The target was a DUF4440 domain-containing protein from Cyclobacteriaceae, possibly a single domain of it, and the binder was a helical minibinder of 92 residues.

Target sequence: MKSSILLTSLVLVFLGNAFSQTDAESQIKLLENEEITAILKHDYPTLEKIWAEDFMVNNPFNMVITGRSIVIDRMKEGIINYSGFEREIEKMMDLGNTVIVMGLETVYPKEGAPLAGQKVQRRYTNIWILEDEKWHIKARHANVICRGD

Starting binder: MNPVAAEDGRQFVELMQRYRVSPEFGDALLRLIVAVNKADAAGRPTEEDRRIYRENRDYVVRNFRRLSPEAQREFRELFREYAEYAAELFRR

A model of the two together, with the target as the first chain:
Amino acid sequence: MKSSILLTSLVLVFLGNAFSQTDAESQIKLLENEEITAILKHDYPTLEKIWAEDFMVNNPFNMVITGRSIVIDRMKEGIINYSGFEREIEKMMDLGNTVIVMGLETVYPKEGAPLAGQKVQRRYTNIWILEDEKWHIKARHANVICRGD
Amino acid sequence: MNPVAAEDGRQFVELMQRYRVSPEFGDALLRLIVAVNKADAAGRPTEEDRRIYRENRDYVVRNFRRLSPEAQREFRELFREYAEYAAELFRR
């Protein structure tokens, strides 16, 4: 009787670990969409859960910004402010406690924002890290795709 | 129909993408662009937009010579045109 209980507990632990490891890409896909929604809605509490405190962004204005609070300030100031945000995840690389996501973004800056009235396409990379059983974006790159005039 | 502020703002972003500026200078430029765009869309500035415009204009003027020589040459004509438009917009 005691041996059967111990064996059952070991099986559940192994199954839990297997499901967690195989679900990383599914979790990141959901979080990638939650980030977009939070940005569009200015949902700062959600962004503070998604972005690491020392979140580092190589941004589309040709500057490297470090600090979640600084990026949020730029949203509050209207520099980052969109009426639409679409994302195509093209590739994911699962490195265990790190997942790298790359793809294409399309944003529509609102009236007042620096590129207001434009459809802006960007290549992006998000680097997700697993800390204390939670995924966060640690680093991001985004650059505007130039049309070449 | 005269979207001068929107076109000049786009040109500033394009130059920022070509020339590396300090984060502080880049933020001042972006804040100027936002203040001008808001005032242009509304037809006149709010008190907050006036404050943001003045503070960041003053920062950009004080720090213009910290840009690379190449950036100074490229930014100079755009700054002059933009400053004339923005001054008229915020004079009200």
């Amino acid at each position: 009787m005691k041996s059967s209980i111990l064996l059952t507990s070991l099986v559940l632990v192994f199954l839990g670990n297997a499901f967690s490891q195989t679900d990383a890409e599914s979790q990141i896909k959901l979080l990638e969409n939650e980030e977009i929604t939070a940005i569009l809605k200015h949902d700062y509490p959600t962004l503070e859960k998604i972005w690491a405190e020392d979140f580092m962004v190589n941004n589309p204005f040709n500057m490297v910004i470090t600090g979640r609070s600084i990026v949020i300030d730029r949203m509050k100031e209207g520099i980052i402010n969109y009426s639409g945000f679409e994302r195509e995840i093209e590739k994911m690389m699962d490195l265990g406690n790190t997942v790298i996501v790359m793809g294409l973004e399309t944003v529509y800056p609102k009236e007042g924002a620096p590129l207001a009235g434009q459809k802006v396409q960007r290549r992006y990379t998000n680097i997700w890290i697993l800390e204390d059983e939670k995924w966060h974006i640690k680093a991001r790159h985004a650059n505007v795709i130039c049309r070449g005039d | 129909m005269n979207p001068v502020a929107a076109e000049d703002g786009r040109q500033f972003v394009e130059l920022m993408q070509r020339y590396r500026v300090s984060p502080e200078f880049g933020d001042a430029l972006l804040r100027l662009i936002v203040a001008v765009n808001k005032a242009d869309a509304a037809g006149r500035p709010t008190e907050e937009d006036r404050r943001i415009y003045r503070e960041n204009r003053d920062y950009v003027v004080r720090n213009f010579r910290r840009l690379s020589p190449e950036a100074q040459r490229e930014f100079r004509e755009l700054f002059r045109e933009y400053a004339e438009y923005a001054a008229e917009l915020f004079r009200r």

The site comprised the target's P60–I65 loop and strand, the R74–I79 stretch and the E111–Q118 loop, faced by the binder's first two helices. Nothing was tested at the bench, so all structures and outcomes here are computed. Each variant was compared with the parent sequence, meaning the best design up to that point.

R18W, Y19S and P23Q together likely disfavored complex formation. In the binder, S19 gained a backbone hydrogen bond to target N62, W18 stayed peripheral, and Q23 settled against target M63 and I65, which proline had only grazed. These contacts did not explain the decline, and the parent sequence stayed.

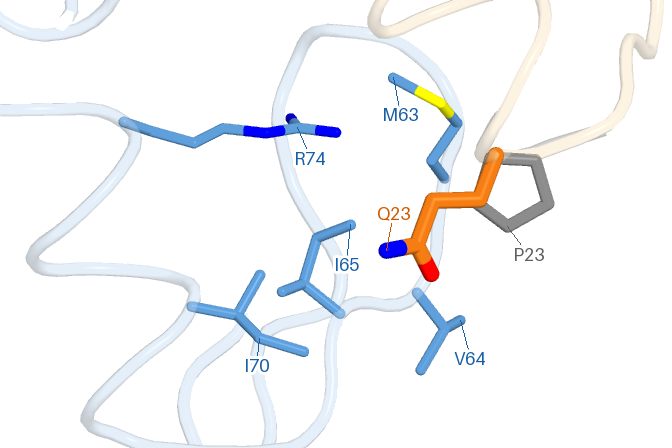
P23Q beside target M63, I65 and R74, with the old side chain gray, the new one orange and target residues blue. Here and below, any dashes link polar atoms that lie close in one sampled model; only those that persist from model to model count as bonds in the text.

For Q17R, D27N and K38E, the predicted verdict was strongly unfavorable, and the binder could not be placed reliably. Q17 had hydrogen-bonded to target P60 and N62, and D27 had formed a salt bridge with target R74. Removing that charge while crowding position 17 may have cost both anchors.

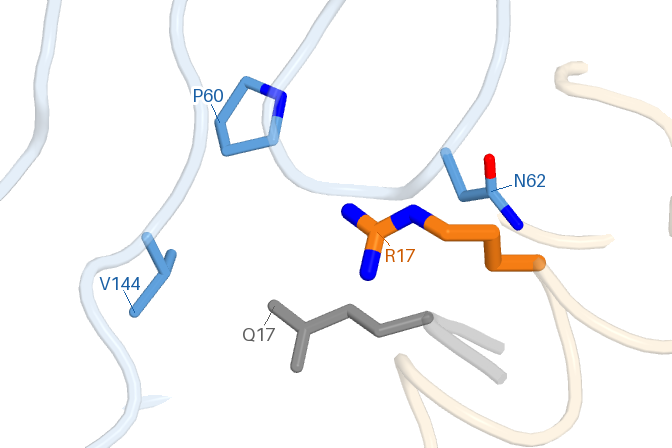
Q17R, overlaid on the earlier pose, with target P60, N62 and V144.

With M16T, Y19H and V21Y, predicted binding dropped sharply. T16 kept the backbone hydrogen bond to target N62, H19 added one, and Y21 remained marginal. However, the binder's unchanged Q17 lost its bonds to P60 and N62, suggesting that the end of helix 1 had shifted.

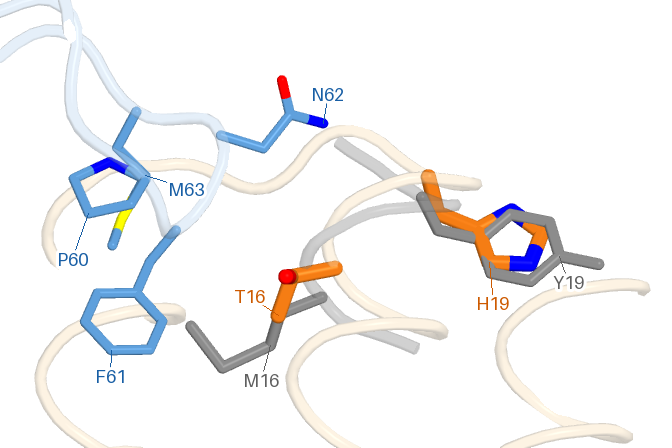
M16T and Y19H with target P60, F61, N62 and M63.

The R20Y, V34F and N37H form was predicted to perform far worse than the parent sequence, with no trustworthy docking. On helix 2, V34 had rested against target I79 and P114, while N37 had bonded to the backbone of G112 and A113. Rings may have been too bulky for such close approaches.

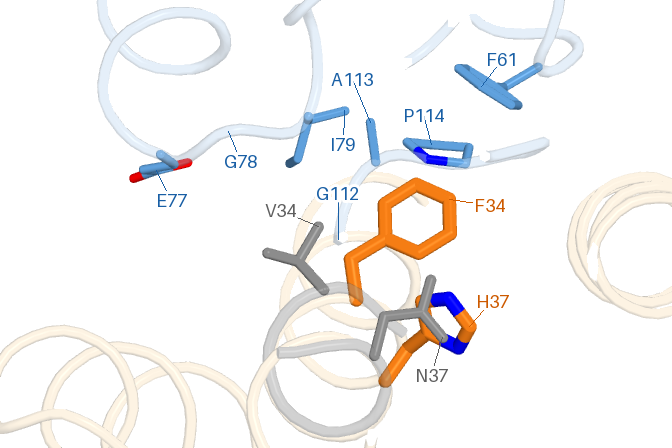
V34F and N37H with target I79, G112, A113 and P114.

The G9M, R31Y and A41N variant was computed to be very detrimental. M9 reached target P114 and L115, and N41 still met E111, but Y31 traded the salt bridge with target E77 for packing against E77 and I79. Binder N37 also lost its bond to A113. The added packing apparently could not repay the polar losses.

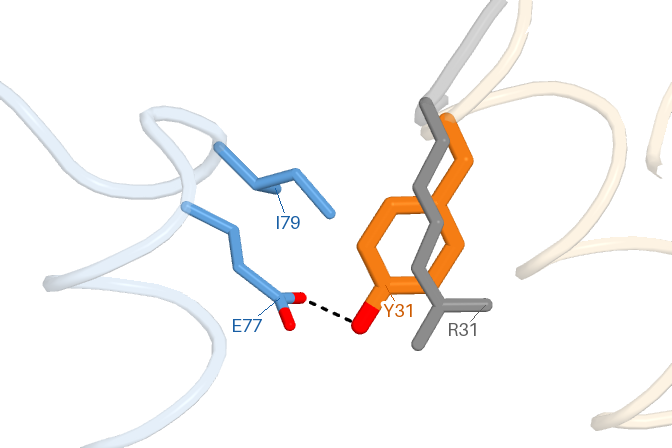
R31Y with target E77 and I79.

P23M, L30W and V34W greatly weakened predicted binding and left the pose uncertain. Binder L30 and V34 had shared a hydrophobic patch on target I79 and P114, with L30 also reaching F61. Two tryptophans probably overfilled that space.

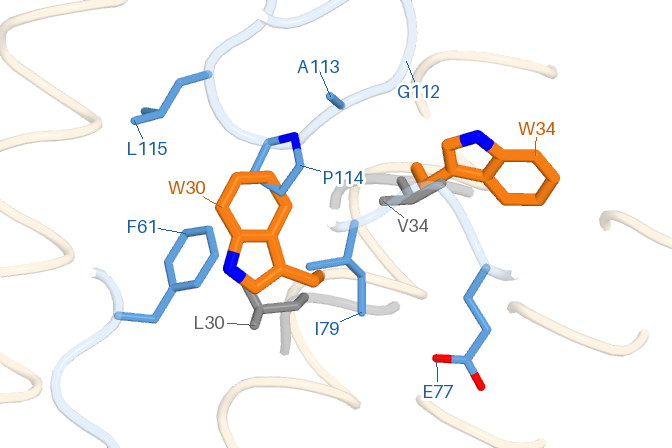
L30W and V34W, overlaid on the earlier pose, with target F61, I79 and P114.

D27E, V34F and K38N likely disfavored complex formation strongly, and no dependable pose emerged. Glutamate preserved the charge that had paired with target R74 but lengthened its reach, while K38 had only brushed G112. The recurring phenylalanine at 34 was a plausible culprit, though never tested alone.

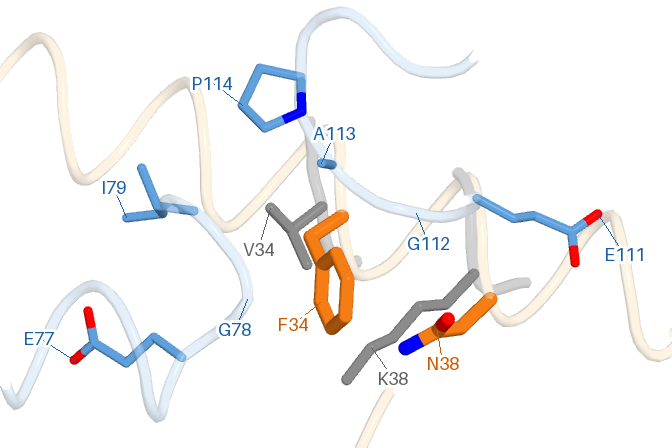
V34F and K38N, overlaid on the earlier pose, with target I79, G112 and P114.

For D8Y, P23Q and D49L, the predicted verdict was favorable, and this variant became the parent sequence. Q23 lay against target I65, firming up proline's glancing contact, while positions 8 and 49 had no persistent target contact before or after. P23Q had also appeared in a losing variant, so the gain could not be assigned to it, and the other changes may have acted through the binder's fold.

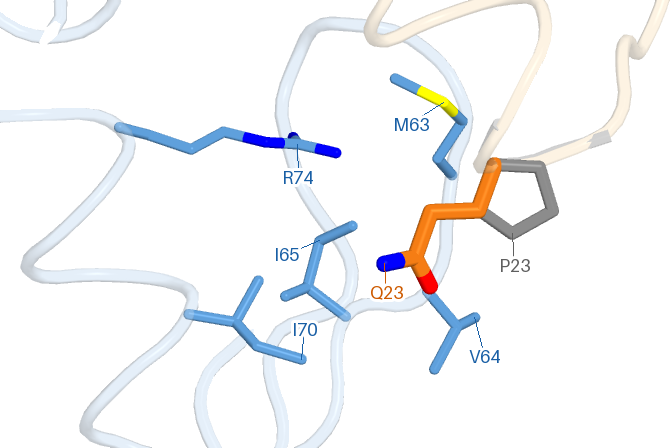
P23Q with target M63, V64, I65 and R74.

With M16I, L30F and N37Q, predicted binding fell steeply. I16 added packing against target F61, and F30 reached M63 while keeping leucine's partners. Q37 still bonded to G112 but not A113. A broader hydrophobic contact was evidently not enough, perhaps because the larger side chains disturbed the seating of helix 2.

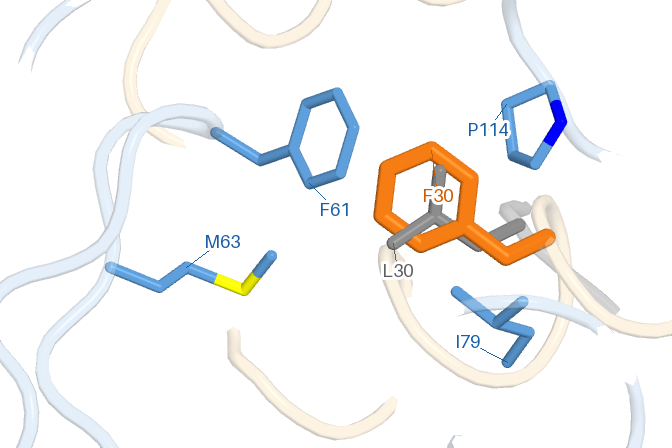
L30F with target F61, M63, I79 and P114.

The G9N, R31M and K38R form was modelled as worse than the parent sequence. N9 and R38, previously marginal positions, gained hydrogen bonds to the target backbone at L115 and E77, respectively. M31 touched E77 and I79 but could not form the salt bridge, a loss that may have outweighed those gains.

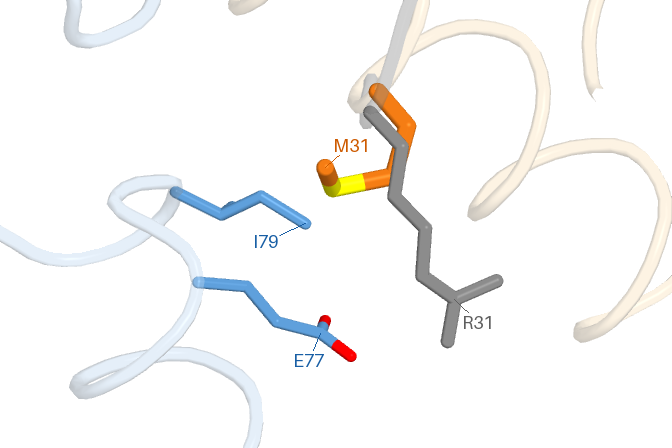
R31M with target E77 and I79.

The R10T, R20P and K38R variant was computed to be beneficial and became the new parent sequence. On helix 1, T10 kept arginine's contact with target L115 and turned its packing against Q118 into a hydrogen bond, a job well suited to a short hydroxyl side chain. P20 and R38 stayed peripheral, while binder M16 and D27 gained packing against M63 and R74. Binder R31 also drew near the like-charged R74. No single change could be credited.

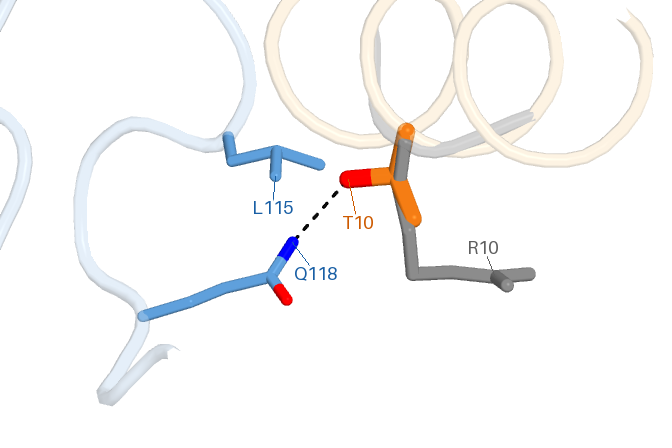
R10T with target L115 and Q118.

Q17M, L30F and R31F severely weakened predicted binding, leaving no credible placement. Methionine lacked the amide with which Q17 had bonded to the target's P60 backbone, and F31 could not pair with E77. Together with a bulkier residue over F61, I79 and P114, that probably undermined both helices' hold.

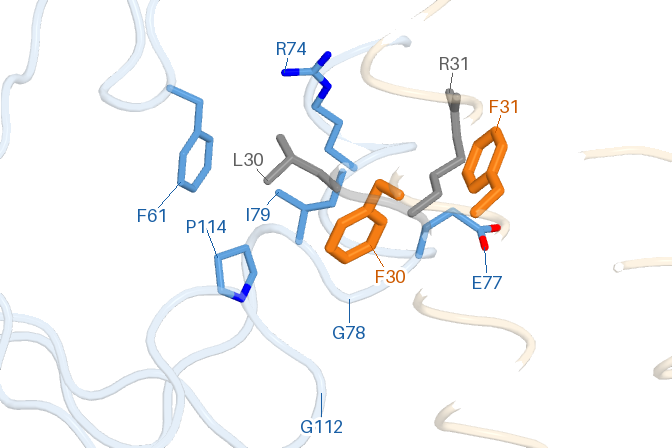
L30F and R31F with target F61, E77, I79 and P114.

M1L, I33F and V34I likely disfavored complex formation by a wide margin. L1 left target E111 for A116, and F33 lost isoleucine's contact with P114. I34 retained valine's partners, but binder N37 lost its bond to G112, suggesting that helix 2 sat less snugly against the loop.

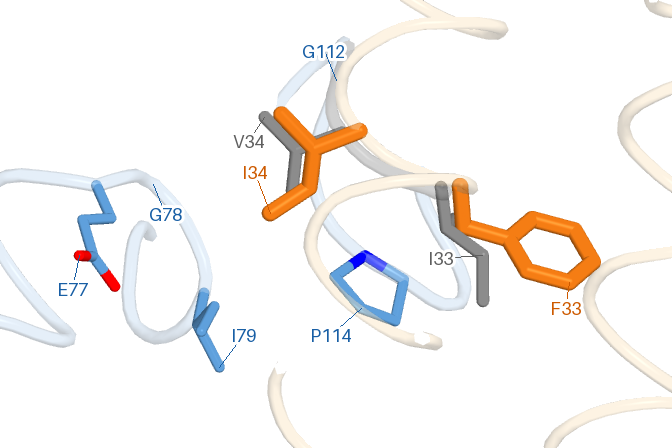
V34I and I33F with target I79, G112 and P114.

For V13I, M16Q and Q23F, the predicted verdict was heavily unfavorable. I13 added target P114 to its contacts, and Q16 exchanged packing against M63 for a hydrogen bond to the F61 backbone. F23 only skimmed I65, and binder Q17 lost its bond to N62, so a looser hold on the strand may have been responsible.

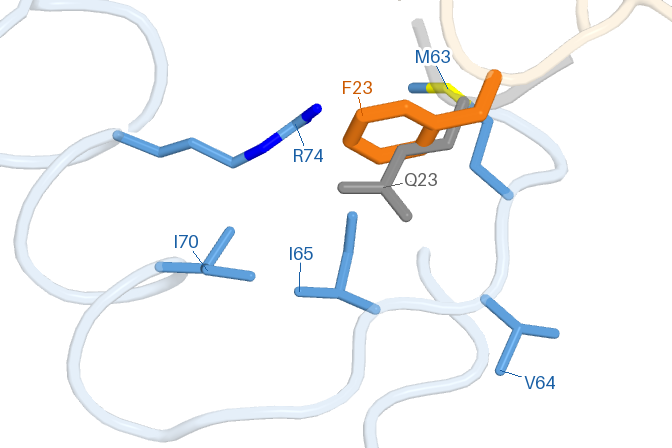
Q23F with target M63, V64, I65 and R74.

With M16I, P20N and A41K, predicted binding decreased. I16 met target F61 but gave up both M63 and the backbone bond to N62, while N20 and K41 kept their predecessors' contacts. Isoleucine had preserved that bond in an earlier variant, so its loss may have depended on the surrounding changes.

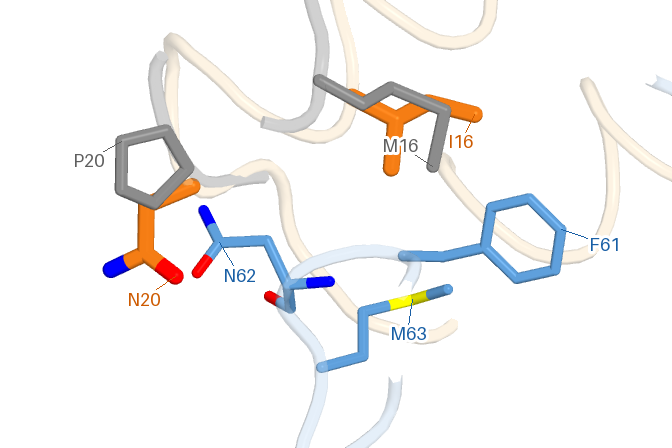
M16I and P20N with target F61, N62 and M63.

The R31H, V34M and A41L form was predicted to fare far worse than the parent sequence. H31 replaced the salt bridge to target E77 with a hydrogen bond, M34 lost P114, and L41 still met E111. Binder L30 also lost I79, and N37 its bond to G112, consistent with a displaced helix 2.

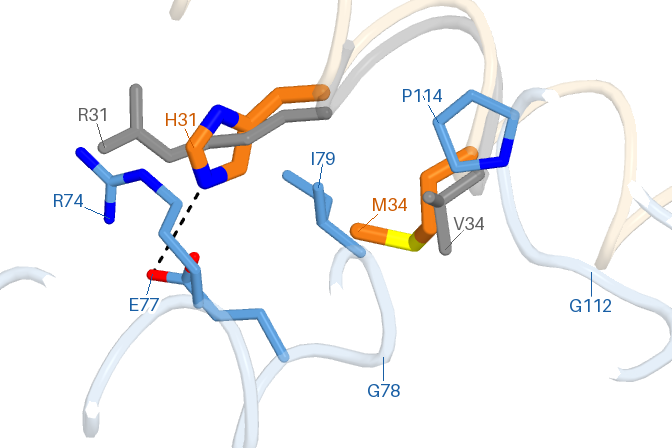
R31H and V34M with target R74, E77, I79 and P114.

The T10D, Q23R and N37K variant was computed to be highly detrimental. D10 kept threonine's contacts and added a bond to the target's L115 backbone. However, R23 brought positive charge close to target R74, K37 lost the hydrogen bond to G112, and binder M1 let go of E111. Repulsion and a weaker grip on the loop plausibly combined.

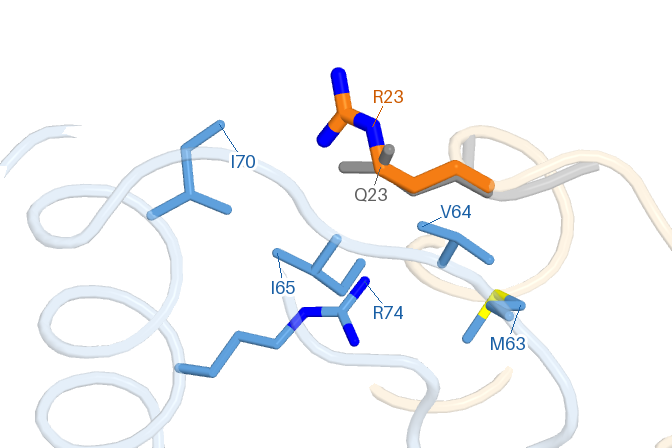
Q23R with target M63, I65 and R74.

The best design overall therefore carried D8Y, R10T, R20P, P23Q, K38R and D49L. Its predicted binding was far better than that of the starting binder, and its interface was modelled with confidence.

Final binder: MNPVAAEYGTQFVELMQRYPVSQEFGDALLRLIVAVNRADAAGRPTEELRRIYRENRDYVVRNFRRLSPEAQREFRELFREYAEYAAELFRR

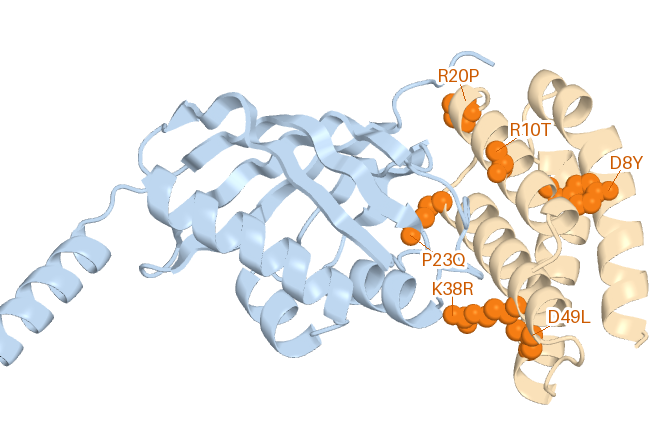
The whole final complex, with the target pale blue, the binder pale orange and side chains that differ from the start as orange spheres.

For this target, the predictions favored a hydrophobic center of modest side chains, with binder V13, L30, I33 and V34 covering target F61, I79, P114 and L115. Around it they favored charges that complement the target, D27 for R74 and R31 for E77, and amides that read its exposed backbone, Q17 at P60 and N37 at G112. At the edges, the best design placed a small hydroxyl side chain, T10, at Q118, a flexible M16 along N62 and M63, a neutral Q23 against I65, and M1 and A41 beside E111.

The predictions disfavored variants with aromatics at binder positions 30, 33 or 34, any enlargement of V34, replacement of either salt-bridging residue or either backbone-binding amide, or arginine at 23 beside target R74. Because changes always came in groups, these preferences remain inferences, but both predicted gains left the central residues intact and altered only the rim or positions away from the interface.